# Reading a Binder Against a Knr4/Smi1-like Domain

## The target and its site

The target is a Knr4/Smi1-like domain-containing protein, and the chain used here may be only one domain of it. The binder is a minibinder of 73 residues, largely helical.

Target sequence: MEKIQRWGDATFGAPASADAIQACEAQLGHRLPDYLRQLLAETNGIEGEYGLGLLWSTQRIASDNAYFRNDADVSDSFMPFTGLVFFADAGNGDQFAVTLSGNHDVYAWNHEDDSRALVAPTVMRYLEEWMTGRLKI

Starting binder sequence: GQREVVEKAKEFYKKGMKEYNEAREKGDFAFEKNRRASRLAKLQGRLAQEVKSDPDSEELVELVKEYKEFLKQ

Computed backbone of the complex, before any changes:
Amino acid sequence: MEKIQRWGDATFGAPASADAIQACEAQLGHRLPDYLRQLLAETNGIEGEYGLGLLWSTQRIASDNAYFRNDADVSDSFMPFTGLVFFADAGNGDQFAVTLSGNHDVYAWNHEDDSRALVAPTVMRYLEEWMTGRLKI
Amino acid sequence: GQREVVEKAKEFYKKGMKEYNEAREKGDFAFEKNRRASRLAKLQGRLAQEVKSDPDSEELVELVKEYKEFLKQ
């Protein structure tokens, strides 16, 4: 957590309990990548400037992914989000997601054209590149 | 001057994030149903990125002007 503070402004949540992580996974129907579970266990969410969701809480991951996977208007507008779990805001309507299988890479979802672009190999690398301004979308 | 432009850009981003977060807490995902909201969110993101990466740029001046014009609509 102190390393993240060096990359930019950040407010950390209380550690997520094992029960909170398990409830999130049950609602998703999938286990979260191990490194994301570890990060949430240290901090249940990370907020940047003006409440930017750099890492959503377990509660928000569960609720927002349920919305994006199940809402009829979303389903009519976008390709399925199968295999992706959203976990962060880009501050412009776009969102960041991890893949549920493979290397658990980080993708940026562009809400205007529904593109899904690889932006980082891990959540910690995404945080570094995004908070320092090196990653732009 | 340019310092005033930077402060206006921060003000716009702060207000936009507040509105976005409040809407999300209510389950309101307006960007799917409202192109105006989607365009405004994209301008907001560009303001934030430009303030962070190049606060002295002419691009930031133009973005602030664009945001102001958008708000008049």
């Amino acid at each position: 957590m102190e390393k993240i503070q060096r990359w930019g402004d950040a407010t950390f949540g209380a550690p997520a309990s094992a029960d909170a992580i398990q409830a999130c996974e049950a609602q998703l129907g999938h286990r979260l990548p191990d490194y994301l579970r570890q990060l949430l266990a240290e901090t249940n969410g990370i907020e940047g400037e003006y409440g930017l969701g750099l890492l959503w809480s377990t509660q928000r991951i569960a609720s927002d992914n349920a919305y994006f996977r199940n809402d009829a208007d979303v389903s009519d507008s976008f390709m399925p989000f199968t295999g992706l779990v959203f976990f962060a805001d880009a501050g412009n309507g776009d969102q960041f997601a991890v893949t549920l299988s493979g290397n658990h890479d980080v993708y940026a979802w562009n809400h205007e054209d529904d593109s899904r672009a690889l932006v980082a190999p891990t959540v910690m690398r995404y945080l570094e590149e995004w908070m320092t301004g090196r990653l732009k979308i | 001057g340019q310092r005033e432009v930077v402060e206006k850009a921060k003000e716009f981003y702060k207000k936009g994030m507040k509105e976005y977060n409040e809407a999300r807490e209510k389950g309101d995902f307006a960007f799917e149903k409202n192109r105006r909201a989607s365009r405004l969110a994209k301008l907001q993101g560009r303001l934030a990125q430009e303030v962070k990466s190049d606060p002295d740029s002419e691009e930031l001046v133009e973005l602030v002007k664009e945001y102001k014009e958008f708000l008049k609509q």

The structures are computed, and so is every outcome, each a prediction resting on how a modelled interface scores; nothing here is measured, and whether any design really binds is unknown.

The target's site has three neighbouring regions. One edge holds Tyr50 and Leu52, facing the binder's helix 1. The middle is an aromatic patch of Tyr67, Phe68, Trp109 and His111, beside the loop from Ala90 to Asp94, and it meets helix 2 and part of helix 3. The far end runs from Trp130 to Ile137, under the end of helix 3. Acidic residues, among them Asp64, Asp89, Asp94 and Glu112, are scattered through the site.

Each trial below changes the current lead, the best design so far.

## Helix 1, helix 2 and the acidic loop

Trial 1 is K14S/K42L, one substitution in helix 1 and one in helix 3. K14S/K42L on the binder: predicted binding is far down vs. the current lead. In the starting design, Lys14 packs on the target's Tyr50. Lys42 forms a salt bridge with Asp94, hydrogen-bonds to Asn110 and packs on Asn92, His111 and Glu112. The variant has no placement reliable enough to read new contacts from. Leucine probably suits such polar surroundings poorly, but the pair does not show which substitution matters more. The starting design remains the lead.

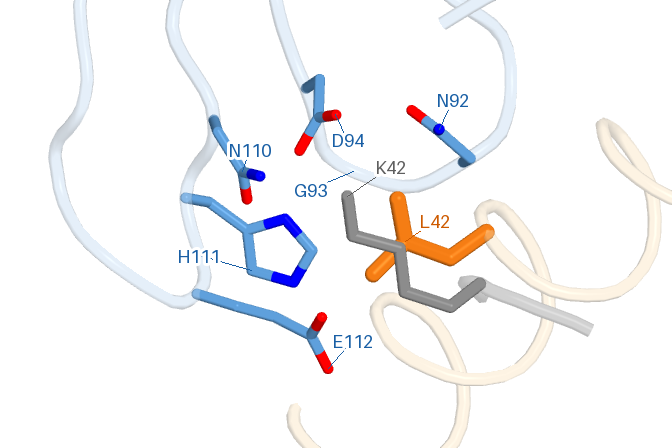
Close-up of K42L laid onto the earlier design's pose, with the old side chain gray, the new one orange and target residues including Asn92, Asp94, Asn110 and Glu112 blue. These views use one predicted model apiece and draw its polar contacts as dashes; the discussion ignores those that don't recur across predictions.

Trial 2 is E32Q, in helix 2. Seemingly, the E32Q variant's predicted affinity for the target, compared with that of the current lead, is much higher. Glu32 hydrogen-bonds to the target's Tyr67 and packs on it. Gln32 turns to other partners: it packs on Phe68, Gly93, Trp109 and His111, and its side chain hydrogen-bonds to the backbone of Gly93. A neutral side chain likely fits this mostly aromatic patch better than a charged one. E32Q becomes the current lead.

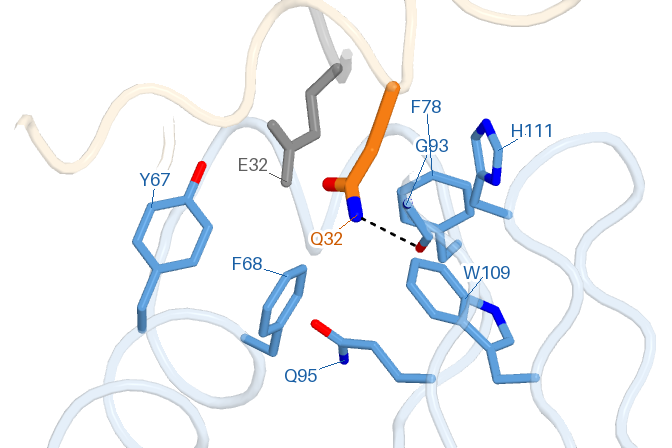
Close-up of E32Q, with the target's Tyr67, Phe68, Gly93, Trp109 and His111 among the residues drawn.

Trial 3 is R24P, in helix 1. The verdict on R24P is strongly reduced predicted binding. Arg24 forms a salt bridge with the target's Asp64, hydrogen-bonds to Ser63 and packs on Arg60, despite the like charge there. The model gives no dependable pose for the proline variant. Proline has no charge to offer Asp64 and tends to disrupt a helix, so either effect could contribute. The lead is unchanged.

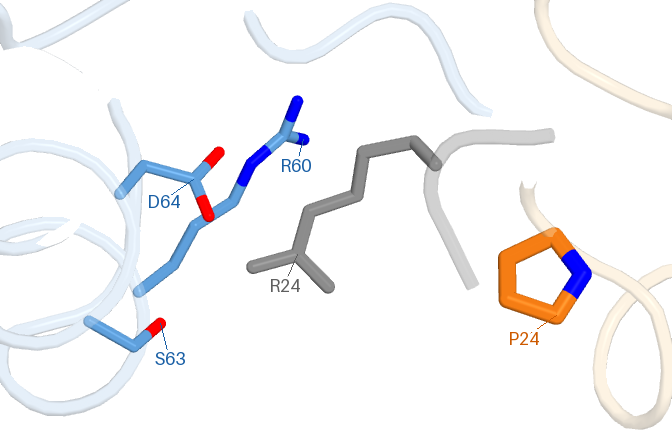
Close-up of R24P laid onto the earlier design's pose, with the target's Arg60, Ser63 and Asp64.

## The far end of helix 3

Trial 4 is Q49V, in helix 3. Q49V on the binder: predicted binding is far down vs. the current lead. The side chain of Gln49 hydrogen-bonds to the target's backbone at Trp130 and Leu135, and packs on Trp130, Gly133 and Lys136. Val49 keeps no lasting contact with the target. Elsewhere, Tyr20 loses its packing on Gly91 and Asn92. The likely reason is that valine's side chain cannot hydrogen-bond. E32Q stays the lead.

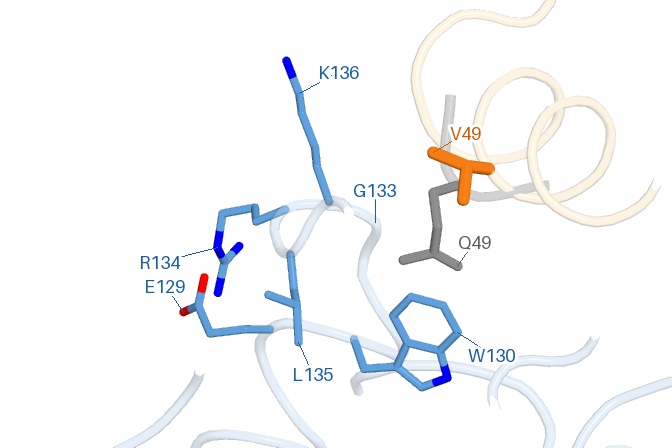
Close-up of Q49V, with the target's Trp130, Gly133, Leu135 and Lys136 among the residues drawn.

Trial 5 is G45V/S53K, both in helix 3. Seemingly, the G45V/S53K variant's predicted affinity for the target, compared with that of the current lead, is about the same. Gly45 only grazes the target's Asn92, whereas Val45 packs on Asn92 and Trp130. Ser53 packs on Gly133 and hydrogen-bonds to Lys136; Lys53 keeps the packing but brings a like charge near Lys136. Gain and loss may offset each other, though the pair cannot prove it. The lead does not change.

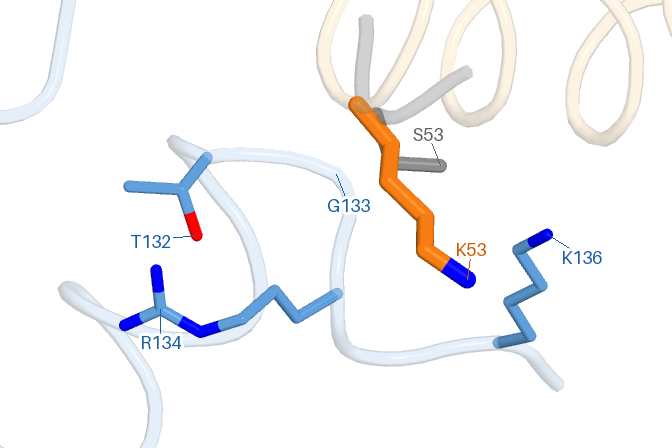
Close-up of S53K, with the target's Thr132, Gly133, Arg134 and Lys136.

## The aromatic patch and the Tyr50 edge

Trial 6 is F29G/K33S, both in helix 2. The verdict on F29G/K33S is strongly reduced predicted binding. Phe29 packs on the target's Tyr67 and Phe68, while Lys33 makes only slight contact with Asp73 and Ser77. Neither replacement holds a steady contact, and Arg24 also loses its salt bridge with Asp64. Removing an aromatic side chain from an aromatic patch is a plausible cause, but the two substitutions are not separated. The lead stands.

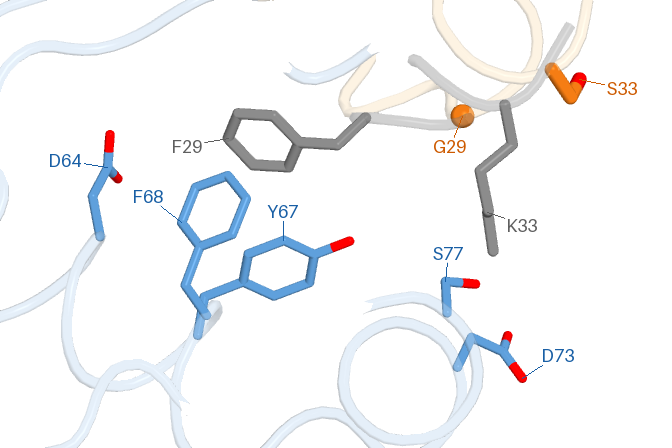
Close-up of F29G and K33S, with the target's Asp64, Tyr67, Phe68, Asp73 and Ser77.

Trial 7 is M17I/Q32L, in helices 1 and 2. M17I/Q32L on the binder: predicted binding is up vs. the current lead. Met17 packs on the target's Tyr50, Leu52 and Gly91; Ile17 keeps the first two. Gln32 gives up its hydrogen bond to the backbone of Gly93 and its packing on Trp109. In its place, Leu32 packs on Phe68, Phe78, Gly93 and His111. Asn21 and Gln44 also gain side-chain hydrogen bonds to the target's backbone, at Gly51 and Gly91. Greasy packing probably suits position 32, but credit belongs to the pair. M17I/Q32L becomes the current lead.

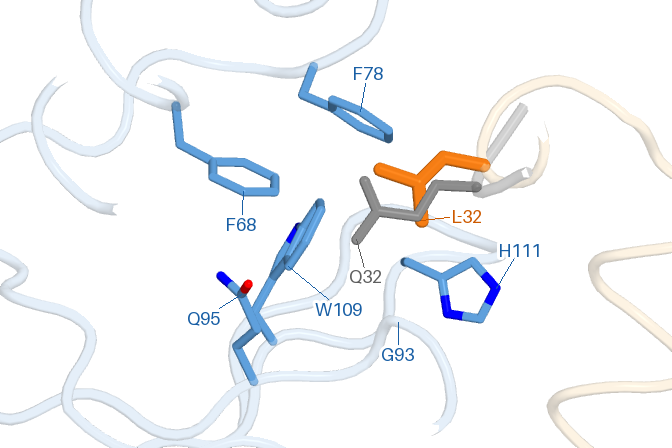
Close-up of Q32L, with the target's Phe68, Phe78, Gly93, Trp109 and His111 among the residues drawn.

Trial 8 is K42H, in helix 3. Seemingly, the K42H variant's predicted affinity for the target, compared with that of the current lead, is about the same. Lys42 now forms a salt bridge with the target's Asp94, packs on His111 and Glu112, and hydrogen-bonds to the backbone of Ile137. His42 only skims Asn92, Glu112 and Ile137. Lys52 gains a salt bridge with Glu49, but the contacts do not clearly explain why so much can be lost at position 42 without a predicted penalty. The lead is kept.

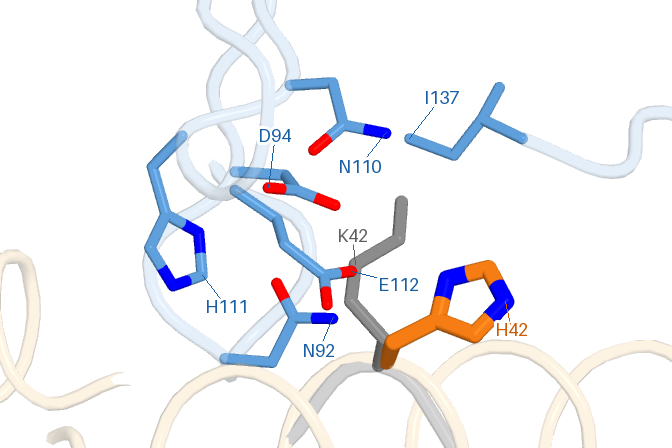
Close-up of K42H, with the target's Asp94, His111, Glu112 and Ile137 among the residues drawn.

Trial 9 is N21L/A41E, in helices 1 and 3. The verdict on N21L/A41E is reduced predicted binding. The side chain of Asn21 hydrogen-bonds to the target's backbone at Tyr50 and Gly51; Leu21 packs on Tyr50 and Leu52 instead. Ala41 packs on Asn92 and hydrogen-bonds to it through the binder's own backbone, and Glu41 retains only the packing. Lost hydrogen bonding at both positions may explain the drop, without saying which counts more. The lead carries on.

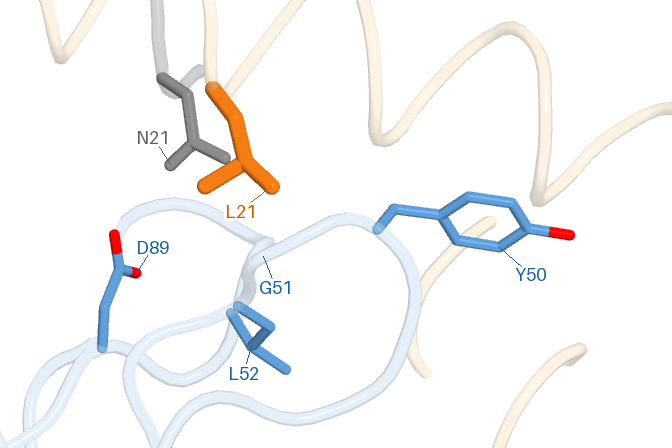
Close-up of N21L, with the target's Tyr50, Gly51, Leu52 and Asp89.

## Helix 3 along the Trp130 loop, and its neighbours

Trial 10 is F29Y/Q49L, in helices 2 and 3. F29Y/Q49L on the binder: predicted binding is far down vs. the current lead. Tyr29 keeps Phe29's packing on the target's Tyr67 and Phe68 and adds a hydrogen bond to Asp64. Leu49 packs on Trp130, Gly133 and Lys136 but loses Gln49's hydrogen bonds to the backbone of Trp130 and Leu135. That loss is a likely contributor, as leucine has no polar group to replace them; the effect of F29Y alone stays unknown. The lead is unaltered.

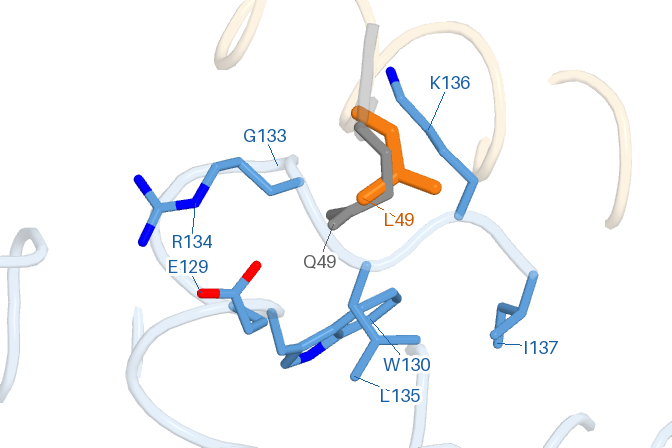
Close-up of Q49L, with the target's Trp130, Gly133, Leu135 and Lys136 among the residues drawn.

Trial 11 is Q49A, at the same helix 3 position but alone. Seemingly, the Q49A variant's predicted affinity for the target, compared with that of the current lead, is lower. Ala49 packs on the target's Gly133 and Lys136, but the two hydrogen bonds to the backbone and the packing on Trp130 are gone. Lys52 gains a salt bridge with Glu49, which evidently does not make up the difference in the prediction. Again, the missing polar group is the simplest explanation. The lead holds.

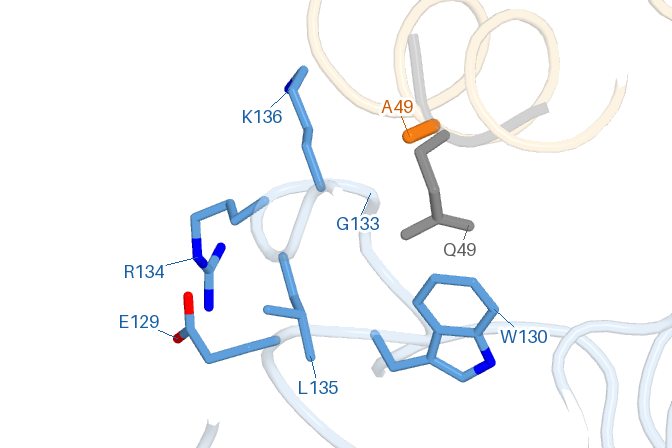
Close-up of Q49A, with the target's Trp130, Gly133, Leu135 and Lys136 among the residues drawn.

Trial 12 is I17P/Q44E, in helices 1 and 3. The verdict on I17P/Q44E is strongly reduced predicted binding. Ile17 packs on the target's Tyr50 and Leu52, and Pro17 keeps only Tyr50. Gln44's side chain hydrogen-bonds to the backbone of Gly91, while Glu44 finds no steady partner. Asn21 also loses its hydrogen bond to the backbone of Tyr50. Proline's poor fit within a helix may be part of the cause, but the pair leaves the shares unresolved. The lead remains M17I/Q32L.

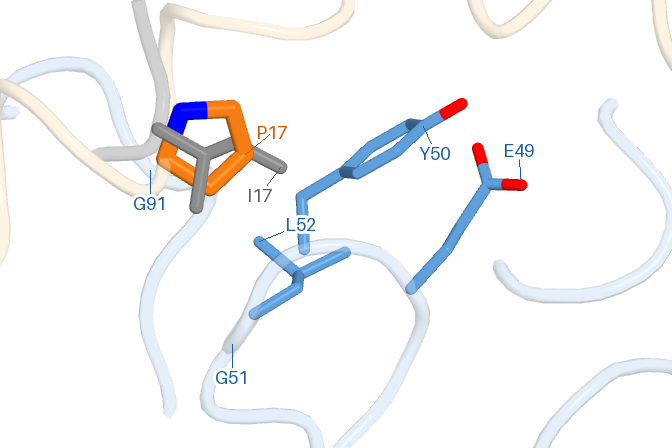
Close-up of I17P, with the target's Tyr50, Gly51, Leu52 and Gly91 among the residues drawn.

Trial 13 is G45L, in helix 3. G45L on the binder: predicted binding is down vs. the current lead. Gly45 barely meets the target's Asn92, whereas Leu45 packs on Trp130 and Ile137. Around it, Phe31 loses its packing on Asn92, Ala41 its backbone hydrogen bond to Asn92, and Lys42 its packing on His111. The added bulk may disturb these neighbours more than its own contacts repay. The lead is retained.

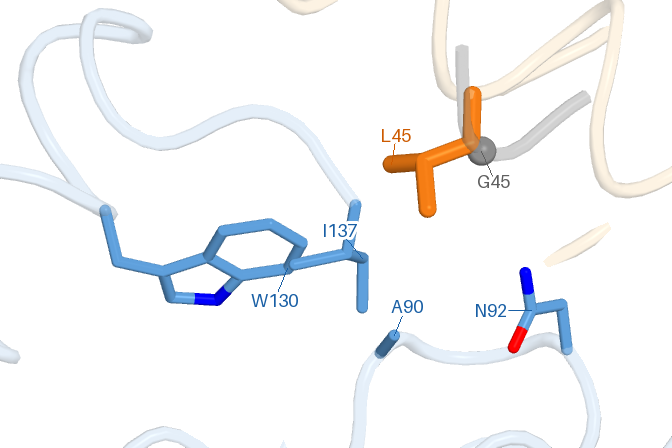
Close-up of G45L, with the target's Ala90, Asn92, Trp130 and Ile137.

## From the Tyr50 edge to the Lys136 end

Trial 14 is I17F, in helix 1. Seemingly, the I17F variant's predicted affinity for the target, compared with that of the current lead, is lower. Phe17 keeps Ile17's packing on the target's Tyr50 and Leu52 and adds Gly91. Nearby, however, Tyr20 loses its hydrogen bond to Arg60 and its packing on Gly93. The larger ring may push neighbouring contacts out of place. The lead is untouched.

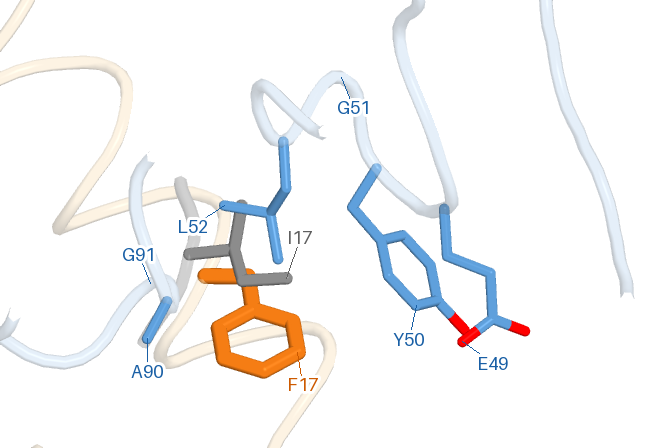
Close-up of I17F, with the target's Tyr50, Leu52 and Gly91 among the residues drawn.

Trial 15 is K52F, in helix 3. The verdict on K52F is reduced predicted binding. Lys52 packs on the target's Gly133; Phe52 packs on Trp7 instead. Meanwhile Leu32 loses its packing on Gly93, and Gln49 exchanges its hydrogen bond to the backbone of Trp130 for one to the backbone of Ile137. The new aromatic contact seems not to repay this rearrangement, though the contacts give no sharper reason. The lead persists.

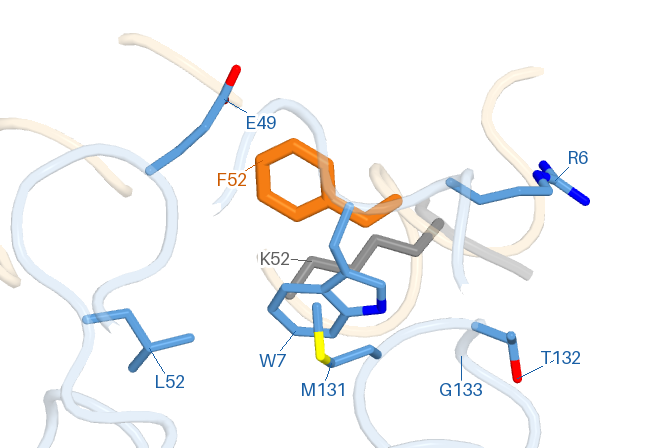
Close-up of K52F, with the target's Trp7, Glu49 and Gly133 among the residues drawn.

Trial 16 is G16L/R24D, both in helix 1. G16L/R24D on the binder: predicted binding is far down vs. the current lead. Gly16 lies close to the target's Gly91 with hardly any contact. Arg24 packs on Arg60 and forms a salt bridge with Asp64. The variant's pose is too uncertain to interpret. Aspartate would bring a negative charge towards Asp64, a likely source of repulsion, yet G16L could also contribute. The lead stays put.

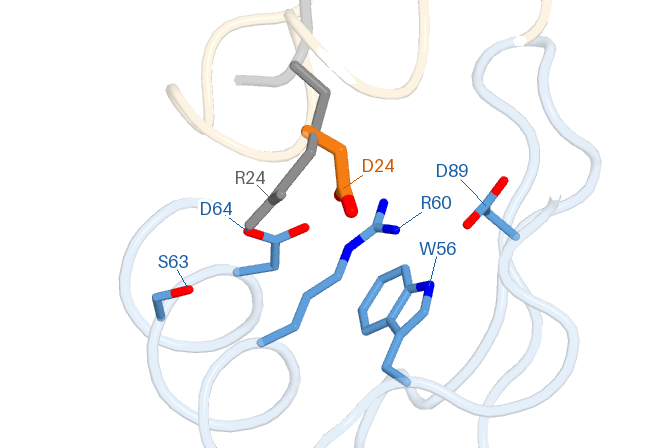
Close-up of R24D laid onto the earlier design's pose, with the target's Arg60, Ser63, Asp64 and Asp89 among the residues drawn.

Trial 17 is F31G/K42Y, in helices 2 and 3. Seemingly, the F31G/K42Y variant's predicted affinity for the target, compared with that of the current lead, is much lower. Phe31 packs on the target's Asn92 and Gly93. Lys42 holds its salt bridge with Asp94, its packing on His111 and Glu112, and its hydrogen bond to the backbone of Ile137. No trustworthy pose emerges for the variant. Glycine removes all of Phe31's side-chain packing, a plausible factor, but the pair is not separated. The lead survives.

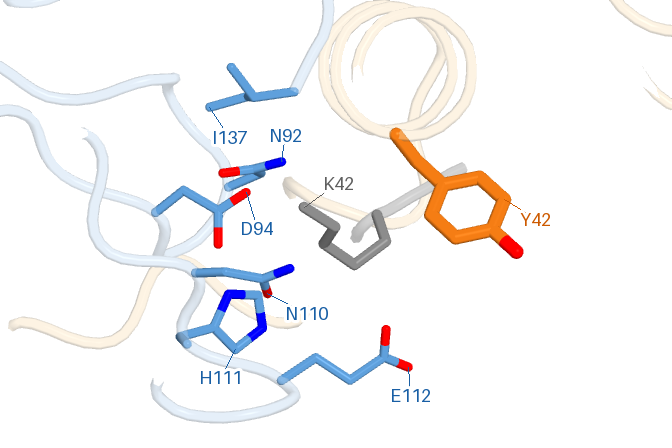
Close-up of K42Y laid onto the earlier design's pose, with the target's Asp94, His111, Glu112 and Ile137 among the residues drawn.

Trial 18 is S53Q, near the end of helix 3. The verdict on S53Q is essentially unchanged predicted binding. Ser53 packs on the target's Gly133 and hydrogen-bonds to Lys136. Gln53 keeps both and adds packing on Arg134, while the neighbouring Asp54 loses its salt bridge with Lys136. The added contact and the lost one may roughly cancel. The lead is not replaced.

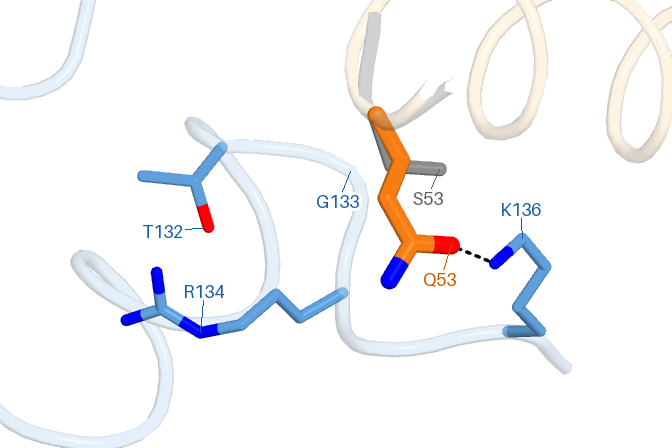
Close-up of S53Q, with the target's Thr132, Gly133, Arg134 and Lys136.

## The overall best design

The overall best is the M17I/Q32L design from trial 7. Relative to the starting binder it carries Ile17 and Leu32, and its predicted binding is far stronger.

Best binder sequence: GQREVVEKAKEFYKKGIKEYNEAREKGDFAFLKNRRASRLAKLQGRLAQEVKSDPDSEELVELVKEYKEFLKQ

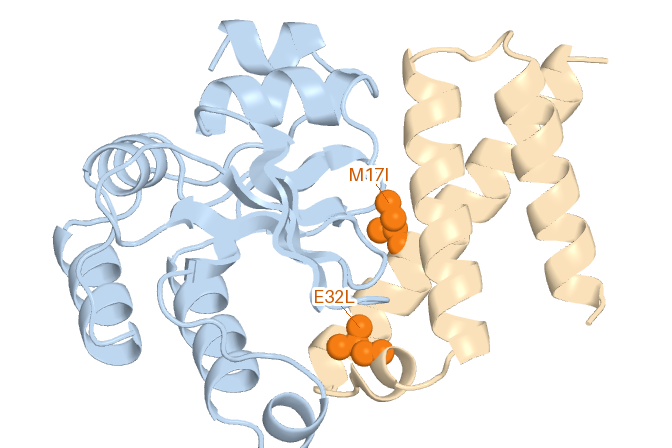
The whole final complex, with the target pale blue, the binder pale orange and the side chains that differ from the start shown as orange spheres.

## What this target wants from a binder

The predictions favor a neutral side chain at binder position 32, facing the target's Phe68, Gly93 and His111. Glutamine is predicted to do much better than glutamate there, and leucine better still, though leucine arrived together with M17I. At position 17, isoleucine sits well against Tyr50 and Leu52; phenylalanine is predicted to be worse, and proline fares badly in a pair.

Position 49 gives the most consistent lesson. It wants glutamine, whose side chain reaches the target's backbone at Trp130 and Leu135. Valine and alanine each lower the prediction alone, and leucine does so alongside F29Y. Position 24 favors arginine near Asp64: proline is strongly disfavored, as is aspartate when paired with G16L.

Some positions are less settled. Phe29 and Phe31 supply packing worth keeping, but their glycine variants were only tried in pairs. Asn21, Ala41 and Gln44 make hydrogen bonds worth preserving, with the same caution. Lys42 has rich contacts, yet histidine is predicted to do as well, so its salt bridge with Asp94 may not be essential. Position 53 tolerates glutamine. Tyr13 and Tyr20 touch the target but were never varied, so their importance is untested.

The predictions advise against proline within helix 1, bulky leucine at position 45 and phenylalanine at position 52. More broadly, a new contact is not a gain in itself: several variants add packing while losing hydrogen bonds or disturbing neighbours, and are still predicted to bind less well.